Q: What is the target, and where is its site?

A: It is CNL1, a yeast subunit of the BLOC-1 complex. The site runs along its helices, mixing hydrophobic and charged patches.

Q: The target sequence is MSAPDSNSGHAHDSAQNEGAAEGTRDPFGIDRLSVDYDYLLYRIQDHVTSIQLSTTEICRQQNQLVEQGIIGDAIDINIEEMRRILQKCEELETHFDMLDQIDSIVQTFRPRLDDIVREHRELTRNTERRI
The starting binder, a two-helix minibinder, is SNKAVEAHKKEFDEEQDELGDLIEKLSEAMKKQASKLKELKALAEAGEDDGEEADELKEEIEETDEEQRELFKKIEEQSKKMKATLKAFKKAVS

Predicted structure:
Amino acid sequence: MSAPDSNSGHAHDSAQNEGAAEGTRDPFGIDRLSVDYDYLLYRIQDHVTSIQLSTTEICRQQNQLVEQGIIGDAIDINIEEMRRILQKCEELETHFDMLDQIDSIVQTFRPRLDDIVREHRELTRNTERRI
Amino acid sequence: SNKAVEAHKKEFDEEQDELGDLIEKLSEAMKKQASKLKELKALAEAGEDDGEEADELKEEIEETDEEQRELFKKIEEQSKKMKATLKAFKKAVS
């Protein structure tokens, strides 16, 4: 009834402890999977929060440019500020690349969950006579 | 039970697909806003930043900002839903 083959396969993305001792813990590896999944969702939210903070500042800077206008002696300064805002937009692409990678890792949880469903079905069948 | 476990697995699959869709929509909204700001900058370089076209771009930038705020909220809600589904799956497997 143990699920011994799942312990090491999840170490890539898990910063969580693997210090769960032997014994009665974690049939199917579901507790370990839950920790890994929560961590990935936290990373997604962390990147989304970083994007949100950046876009809030970008929006504030855009409104400043609109209110100040772009004409006159300050036009070169305002165009340079627009360039800086566009550079910040480009830096956001790094966050989206990381989100794409994290989403790809989250997708690998489907077969892990499929395995758990299959194992649970087999155990239910094997203990049917006891119930 | 097997039915509860399988129902929650189906929920996981759907929720993972929706999270991916929300992330893609947020990325697209950000790219659209950057594109519109780039167009506005080009108008400013040409001295045309206070015309009808520039005003339309400014309005579109504001609309995209509201779209982004909705997407941030939806992603947070989706993350909470996914955590709840995993908790229910764990209980059903126990």
How are the trials judged?

A: Each is compared with the parent, the best design so far. All structures and outcomes are computed, not measured, so real binding may differ. Substituted residues are the binder's, and the residues they touch are the target's.

Q: The first trial is K41V+E45R+L86F+K90R. K41 touches M82 and R83, E45 touches I79, L86 meets L33, S34 and Y37, and K90 pairs with D31. How would engagement change?

A: It is predicted to weaken. F86 adds I30 and L113, and R90 keeps the salt bridge, but V41 loses R83 and R45 leaves I79. Those losses may outweigh the gains.

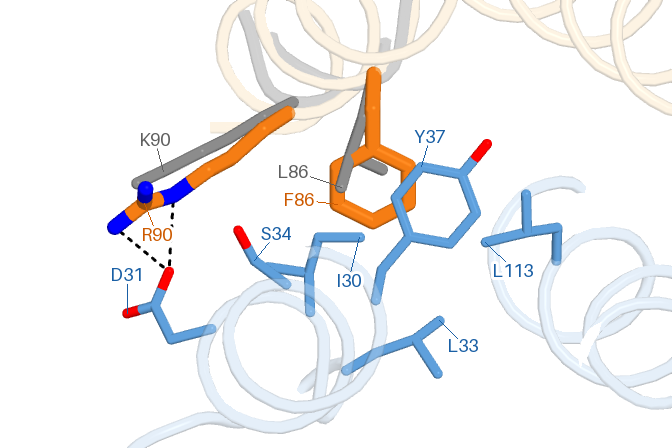
L86F+K90R near target I30, D31 and Y37, with old side chains gray, new ones orange and target residues blue. The close-ups each come from a single predicted structure, whose polar contacts are dashed; the discussion ignores those that don't recur across predictions.

Q: V5 touches V117 and H120, D17 pairs with R110, S27 touches F96, and F72 covers V48, I51 and Q52. V5F+D17Q+S27R+F72H would impair recognition. True?

A: True, severely: no reliable complex is predicted. Removing a salt bridge and putting polar histidine on a greasy patch are both plausible causes.

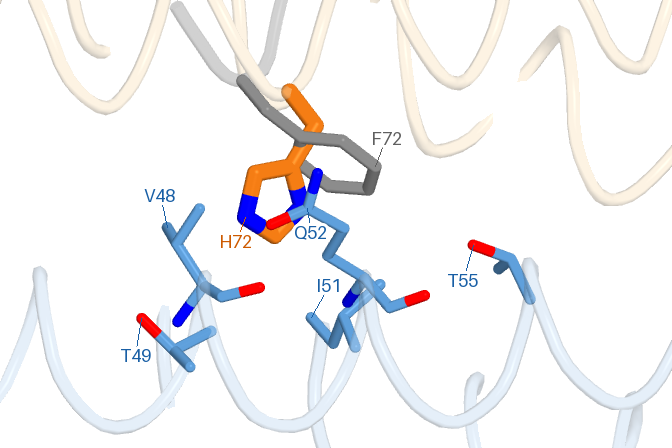
F72H beside target V48, I51 and Q52.

Q: D13 pairs with R110, G20 grazes D103, loop residue D49 touches I70, and R69 has no steady partner. Is D13Y+G20K+D49L+R69Q stronger, weaker or unchanged?

A: Stronger, by prediction, so it becomes the parent. Y13 lies against R110 and hydrogen-bonds to D114, while K20 forms a salt bridge with D103. L49 and Q69 make only glancing contacts. Complementing the two target aspartates probably helps, though no substitution is isolated.

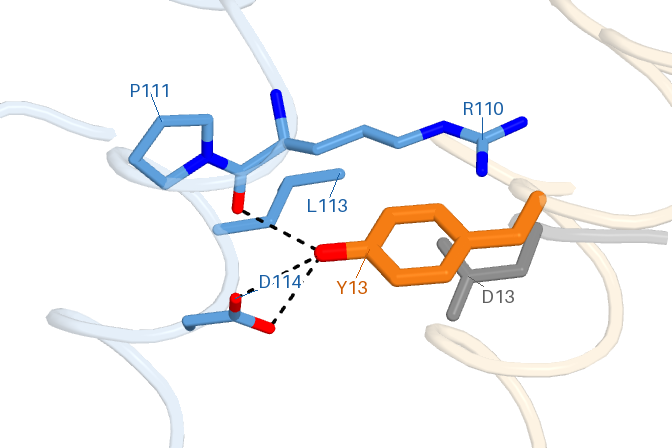
D13Y beside target R110, L113 and D114.

Q: L40 touches M82, F72 covers V48 and I51, E76 grazes Q45, and F89 nestles among I30, L113, I116 and V117. Does L40Y+F72Q+E76L+F89L sacrifice binding strength?

A: Yes, heavily in the model, which cannot place the binder with confidence. Losing both aromatic rings likely undermines the hydrophobic packing.

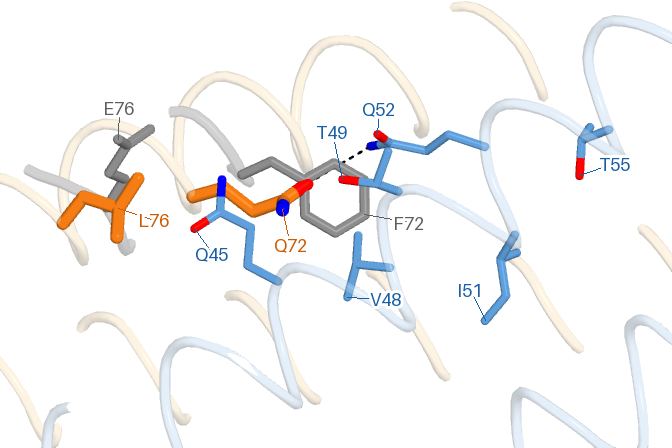
F72Q+E76L near target Q45, V48 and I51.

Q: L40 touches M82, E45 touches I79, K58 touches V66, and F89 fills its hydrophobic cluster. How would L40V+E45R+K58E+F89P change engagement?

A: It is expected to weaken greatly, with no dependable binding arrangement. Proline is a natural suspect, since it removes the aromatic ring and disrupts helices.

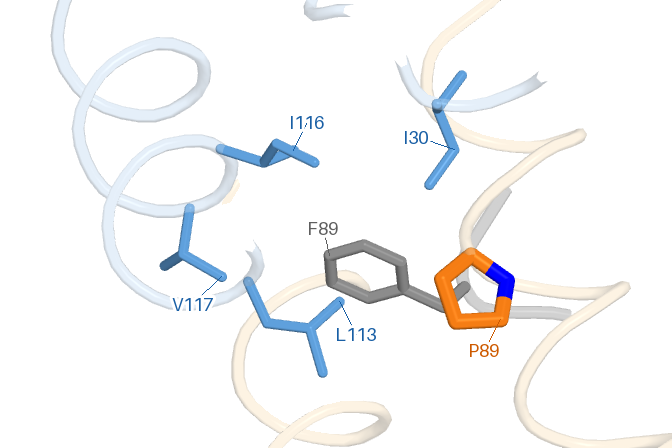
F89P, overlaid on the parent's pose, near target I30, L113, I116 and V117.

Q: N2 hydrogen-bonds to H120 and touches R121, while L49 brushes M82. N2E+L49W would impair recognition. True?

A: Not true; predicted recognition improves greatly, making this the parent. W49 spreads across L65, G69, I75 and M82, and E2 rests against R121 and T124. The broad ring probably fills space that leucine leaves open, and glutamate suits its basic surroundings. Their shares cannot be separated.

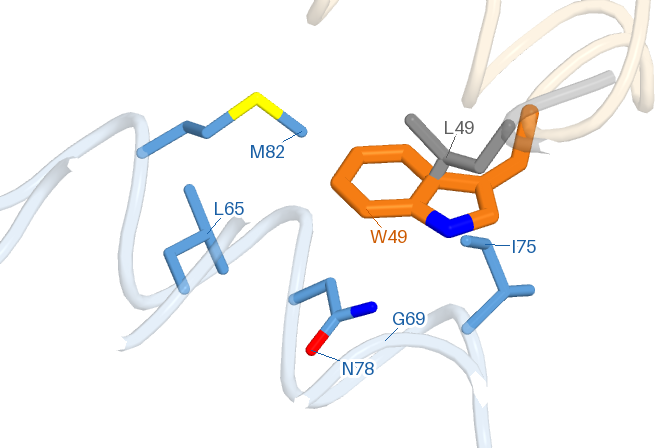
L49W among target L65, G69, I75 and M82.

Q: K9 pairs with D114, F12 touches Y37 and L113, K20 pairs with D103, and A44 meets I75 and I79. Is K9L+F12V+K20R+A44I stronger, weaker or unchanged?

A: Weaker, by prediction. I44 gains I70 and M82, and R20 keeps its salt bridge but nears the like-charged R110. L9 cannot pair with D114 and V12 hardly reaches its partners, which may account for the decline.

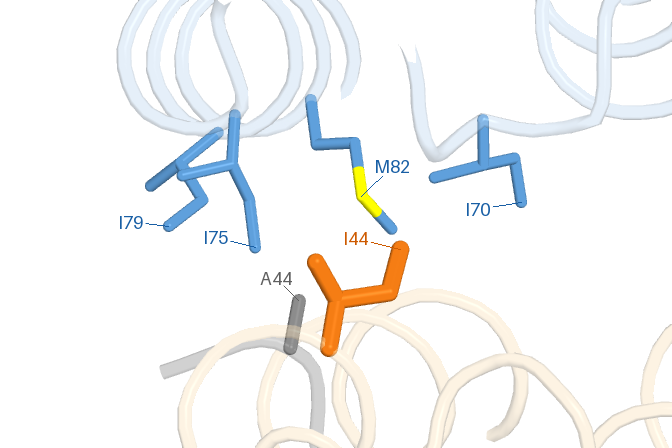
A44I near target I70, I75, I79 and M82.

Q: F12 touches Y37 and L113, E45 touches I79, K58 touches V66, and E76 grazes Q45. Does F12Q+E45A+K58Q+E76D sacrifice strength?

A: Yes, the predicted loss is large. Q12 hydrogen-bonds to Y37, but that may be poor compensation for aromatic packing. A45 scarcely reaches I79, and binder E6 loses its salt bridge to R121.

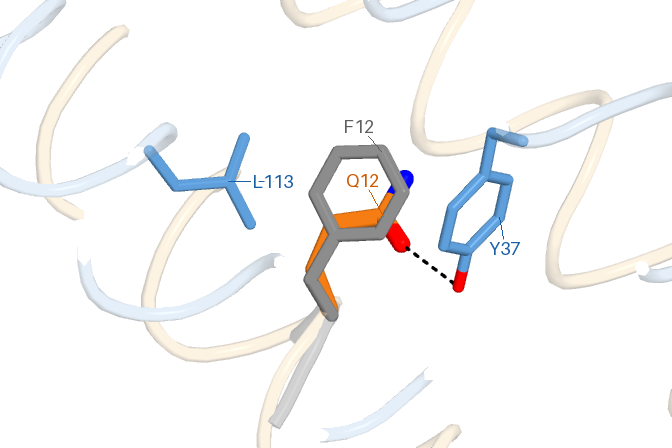
F12Q beside target Y37 and L113.

Q: W49 spans L65, G69, I75 and M82, E62 touches V66, Q68 grazes T55 and C59, and F72 covers V48, I51 and Q52. How would W49L+E62N+Q68V+F72L change engagement?

A: It weakens sharply in the model. L49 loses L65 and I75, and N62 leaves V66, while L72 keeps the same partners. Smaller side chains probably cover these patches less fully.

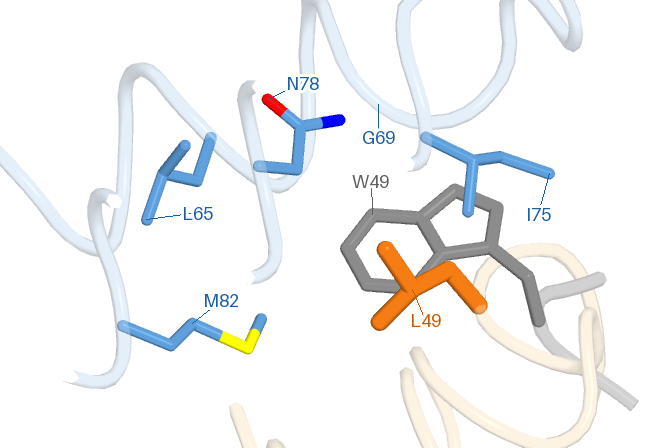
W49L among target L65, G69, I75 and M82.

Q: A44 meets I75 and I79, and K58 lies on V66. A44V+K58V would impair recognition. True?

A: True, the predicted impairment is large. V44 trades I75 for M82, V58 hardly reaches V66, and binder W49 loses G69. Branched valine may crowd position 44 while being too short at 58.

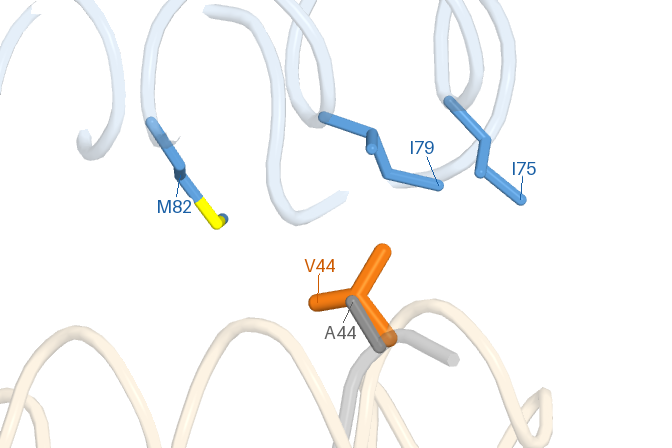
A44V near target I75, I79 and M82.

Q: I23 touches L99, and K41 runs along I79, M82 and R83. Is I23L+K41Y stronger, weaker or unchanged?

A: Much weaker, by prediction. L23 makes only faint contacts, Y41 shifts to M82 and L86, and binder L37 loses both of those. The rigid ring may intrude where flexible lysine fits.

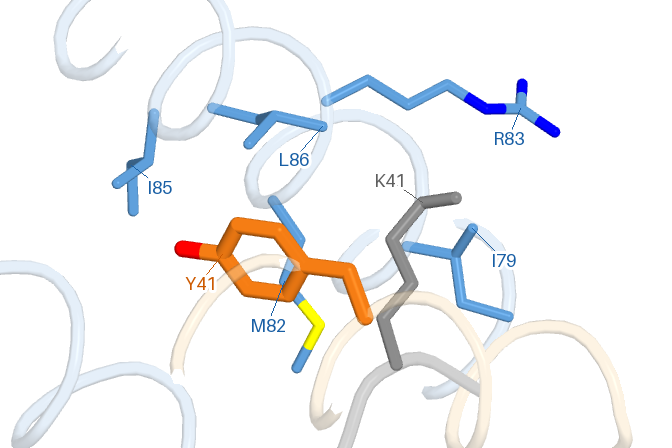
K41Y near target I79, M82, R83 and L86.

Q: E45 touches I79, T64 grazes C59 and Q62, K90 pairs with D31, and A92 grazes H120. Does E45M+T64I+K90I+A92G sacrifice strength?

A: Yes, a great deal, as modelled. M45 keeps I79, but I90 cannot pair with D31, and binder A44 loses I75 and I79. The missing salt bridge and glycine's tendency to loosen helices may both contribute.

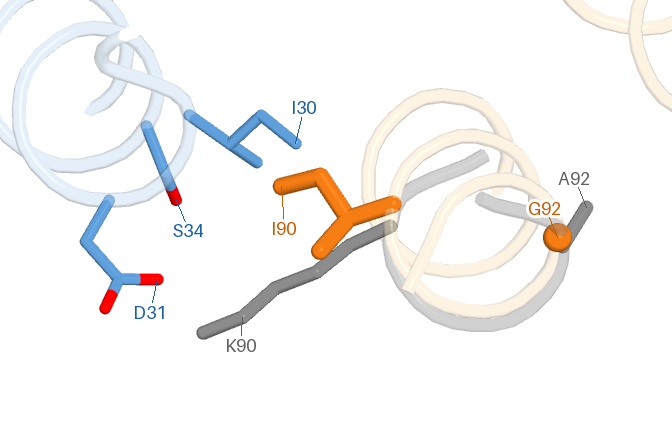
K90I+A92G, with target I30, D31 and S34.

Q: K9 pairs with D114, Q69 hydrogen-bonds to Q52, L86 meets L33, S34 and Y37, and K90 pairs with D31. How would K9H+Q69S+L86W+K90L change engagement?

A: It is predicted to weaken greatly. H9 and W86 make hydrogen bonds, but both salt bridges and the Q52 bond disappear. Binder M82 and F89 also lose contacts, perhaps because tryptophan crowds them.

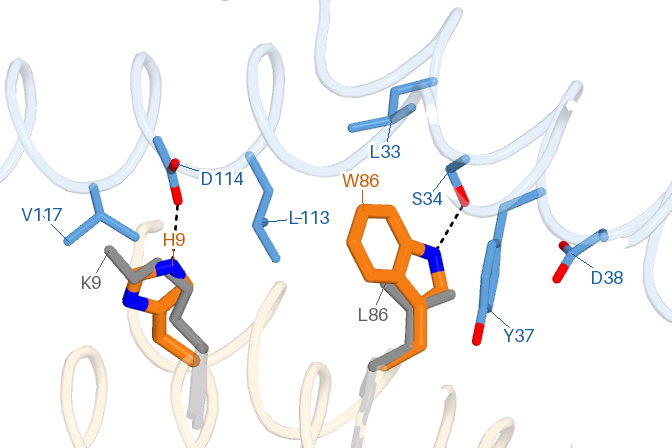
L86W+K9H near target S34, Y37, L113 and D114.

Q: S27 touches F96, and A34 sits against C89. S27I+A34I would impair recognition. True?

A: True, and markedly so in the prediction. I27 adds L99, yet I34 only brushes C89, and binder L26 loses F96. Extra bulk may disturb a close fit between the helices.

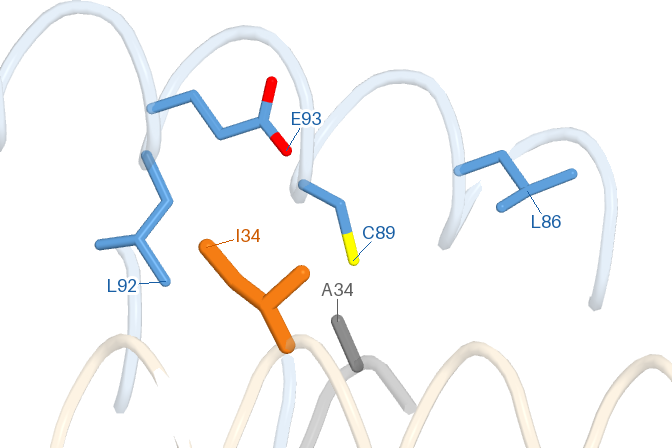
A34I near target L86, C89 and L92.

Q: E2 touches R121 and T124, L40 touches M82, A44 meets I75 and I79, and E62 touches V66. Is E2R+L40M+A44V+E62R stronger, weaker or unchanged?

A: Much weaker, by prediction. R2 approaches the like-charged R125, M40 moves to Q62 and V66, V44 loses I75, and R62 has no steady partner. Repulsion and shifted packing are both plausible causes.

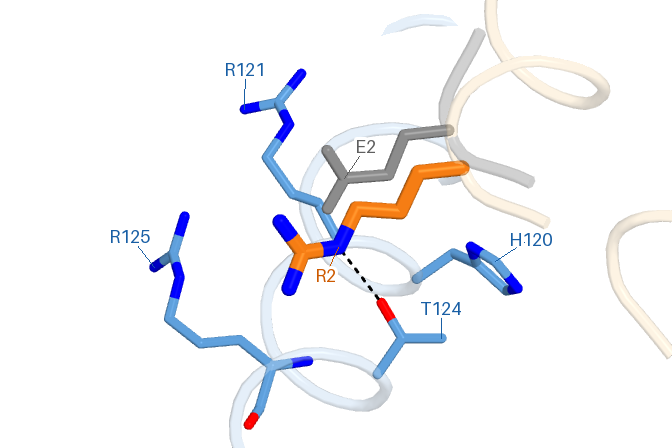
E2R near target R121, T124 and R125.

Q: A44 meets I75 and I79, and F72 covers V48, I51 and Q52. Does A44H+F72M sacrifice strength?

A: Yes, drastically: the model finds no convincing complex. Histidine may be too large for position 44, and methionine lacks phenylalanine's flat face.

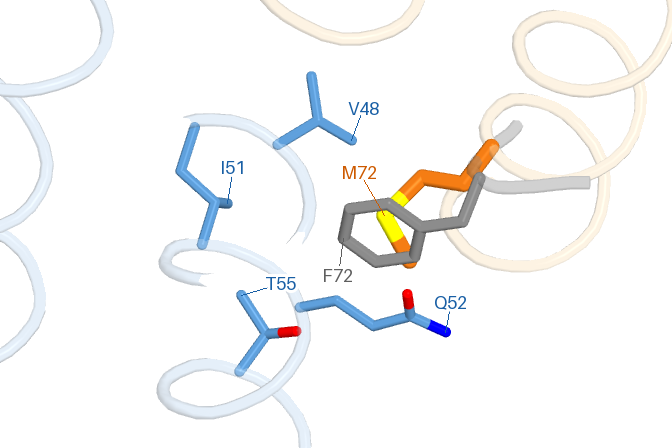
F72M, overlaid on the parent's pose, near target V48, I51 and Q52.

Q: E2 touches R121 and T124, Q16 contacts V106 and R110, K41 runs along I79, M82 and R83, and W49 spans L65, G69, I75 and M82. How would E2R+Q16S+K41G+W49L change engagement?

A: It is expected to weaken greatly. R2 faces the positive R121 and R125, S16 loses V106, G41 barely makes contact, and L49 keeps only L65. Repulsion probably compounds the lost packing.

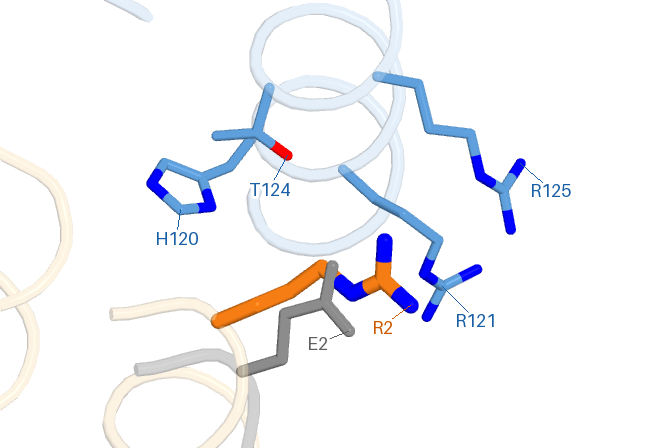
E2R beside target R121 and R125.

Q: K38 touches L86, I61 touches Q62, F89 fills its hydrophobic cluster, and K90 pairs with D31. K38L+I61T+F89V+K90I would impair recognition. True?

A: True, severely, with no trustworthy complex predicted. Every trial replacing F89 ends this way, suggesting an anchor, although other substitutions always accompany it.

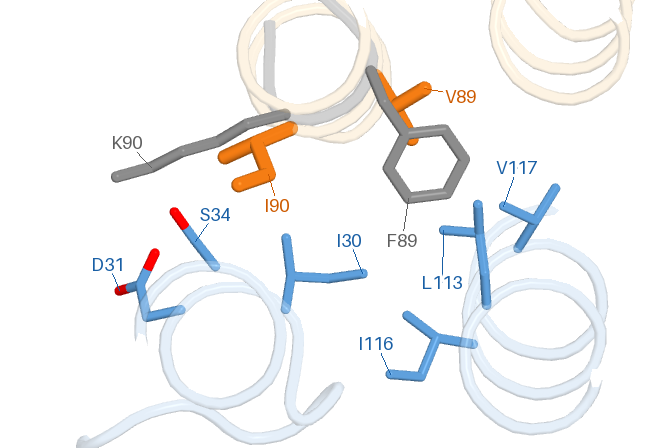
F89V+K90I near target I30, D31, L113 and I116.

Q: L37 touches Q62, M82, I85 and L86, and L40 touches M82. Is L37Y+L40W stronger, weaker or unchanged?

A: Much weaker, by prediction. W40 adds Q62 and V66, but Y37 loses M82, and binder K41 and A44 each lose a partner. Two large rings may overfill this region.

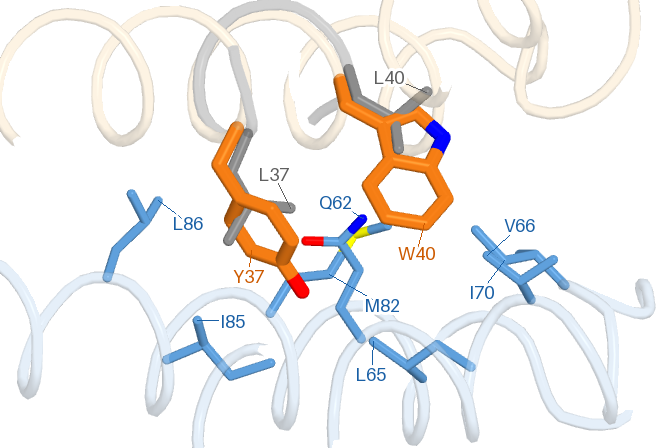
L37Y+L40W near target Q62, V66, M82 and I85.

Q: Which design is best overall?

A: The one carrying N2E+D13Y+G20K+D49W+R69Q, predicted to bind far better than the start, with a confidently modelled interface. Its sequence is SEKAVEAHKKEFYEEQDELKDLIEKLSEAMKKQASKLKELKALAEAGEWDGEEADELKEEIEETDEEQQELFKKIEEQSKKMKATLKAFKKAVS

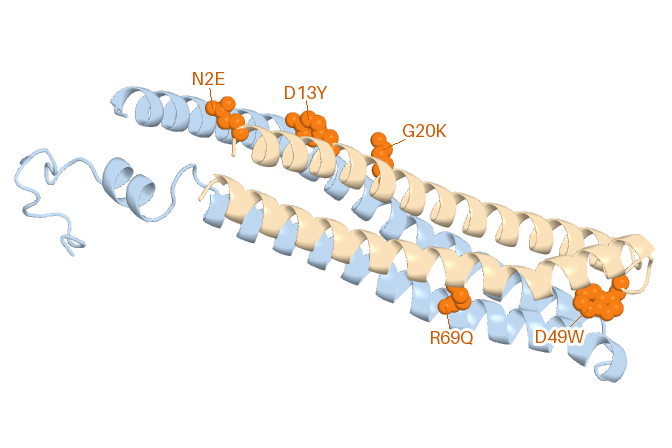
The final complex, with the target pale blue, the binder pale orange and side chains that differ from the start as orange spheres.

Q: What does this target want from a binder?

A: The predictions favor aromatic side chains on its hydrophobic patches: binder F12 on Y37 and L113, W49 between L65 and M82, F72 on V48 and I51, and F89 among I30, L113, I116 and V117. Between these, they favor small residues at binder positions 27, 34 and 44, and leucines at 37, 40 and 86.

They also favor matched polar chemistry: binder lysines 9, 20 and 90 against D114, D103 and D31, Y13 and D17 against R110, and glutamates 2 and 6 near R121. Flexible K41 appears to suit the surface from I79 to R83.

Because substitutions always come in groups, each preference is an inference. The predictions argue against shrinking the aromatic anchors, crowding the snug positions, trading salt bridges for hydrophobic side chains, and placing positive charge near target R121 and R125.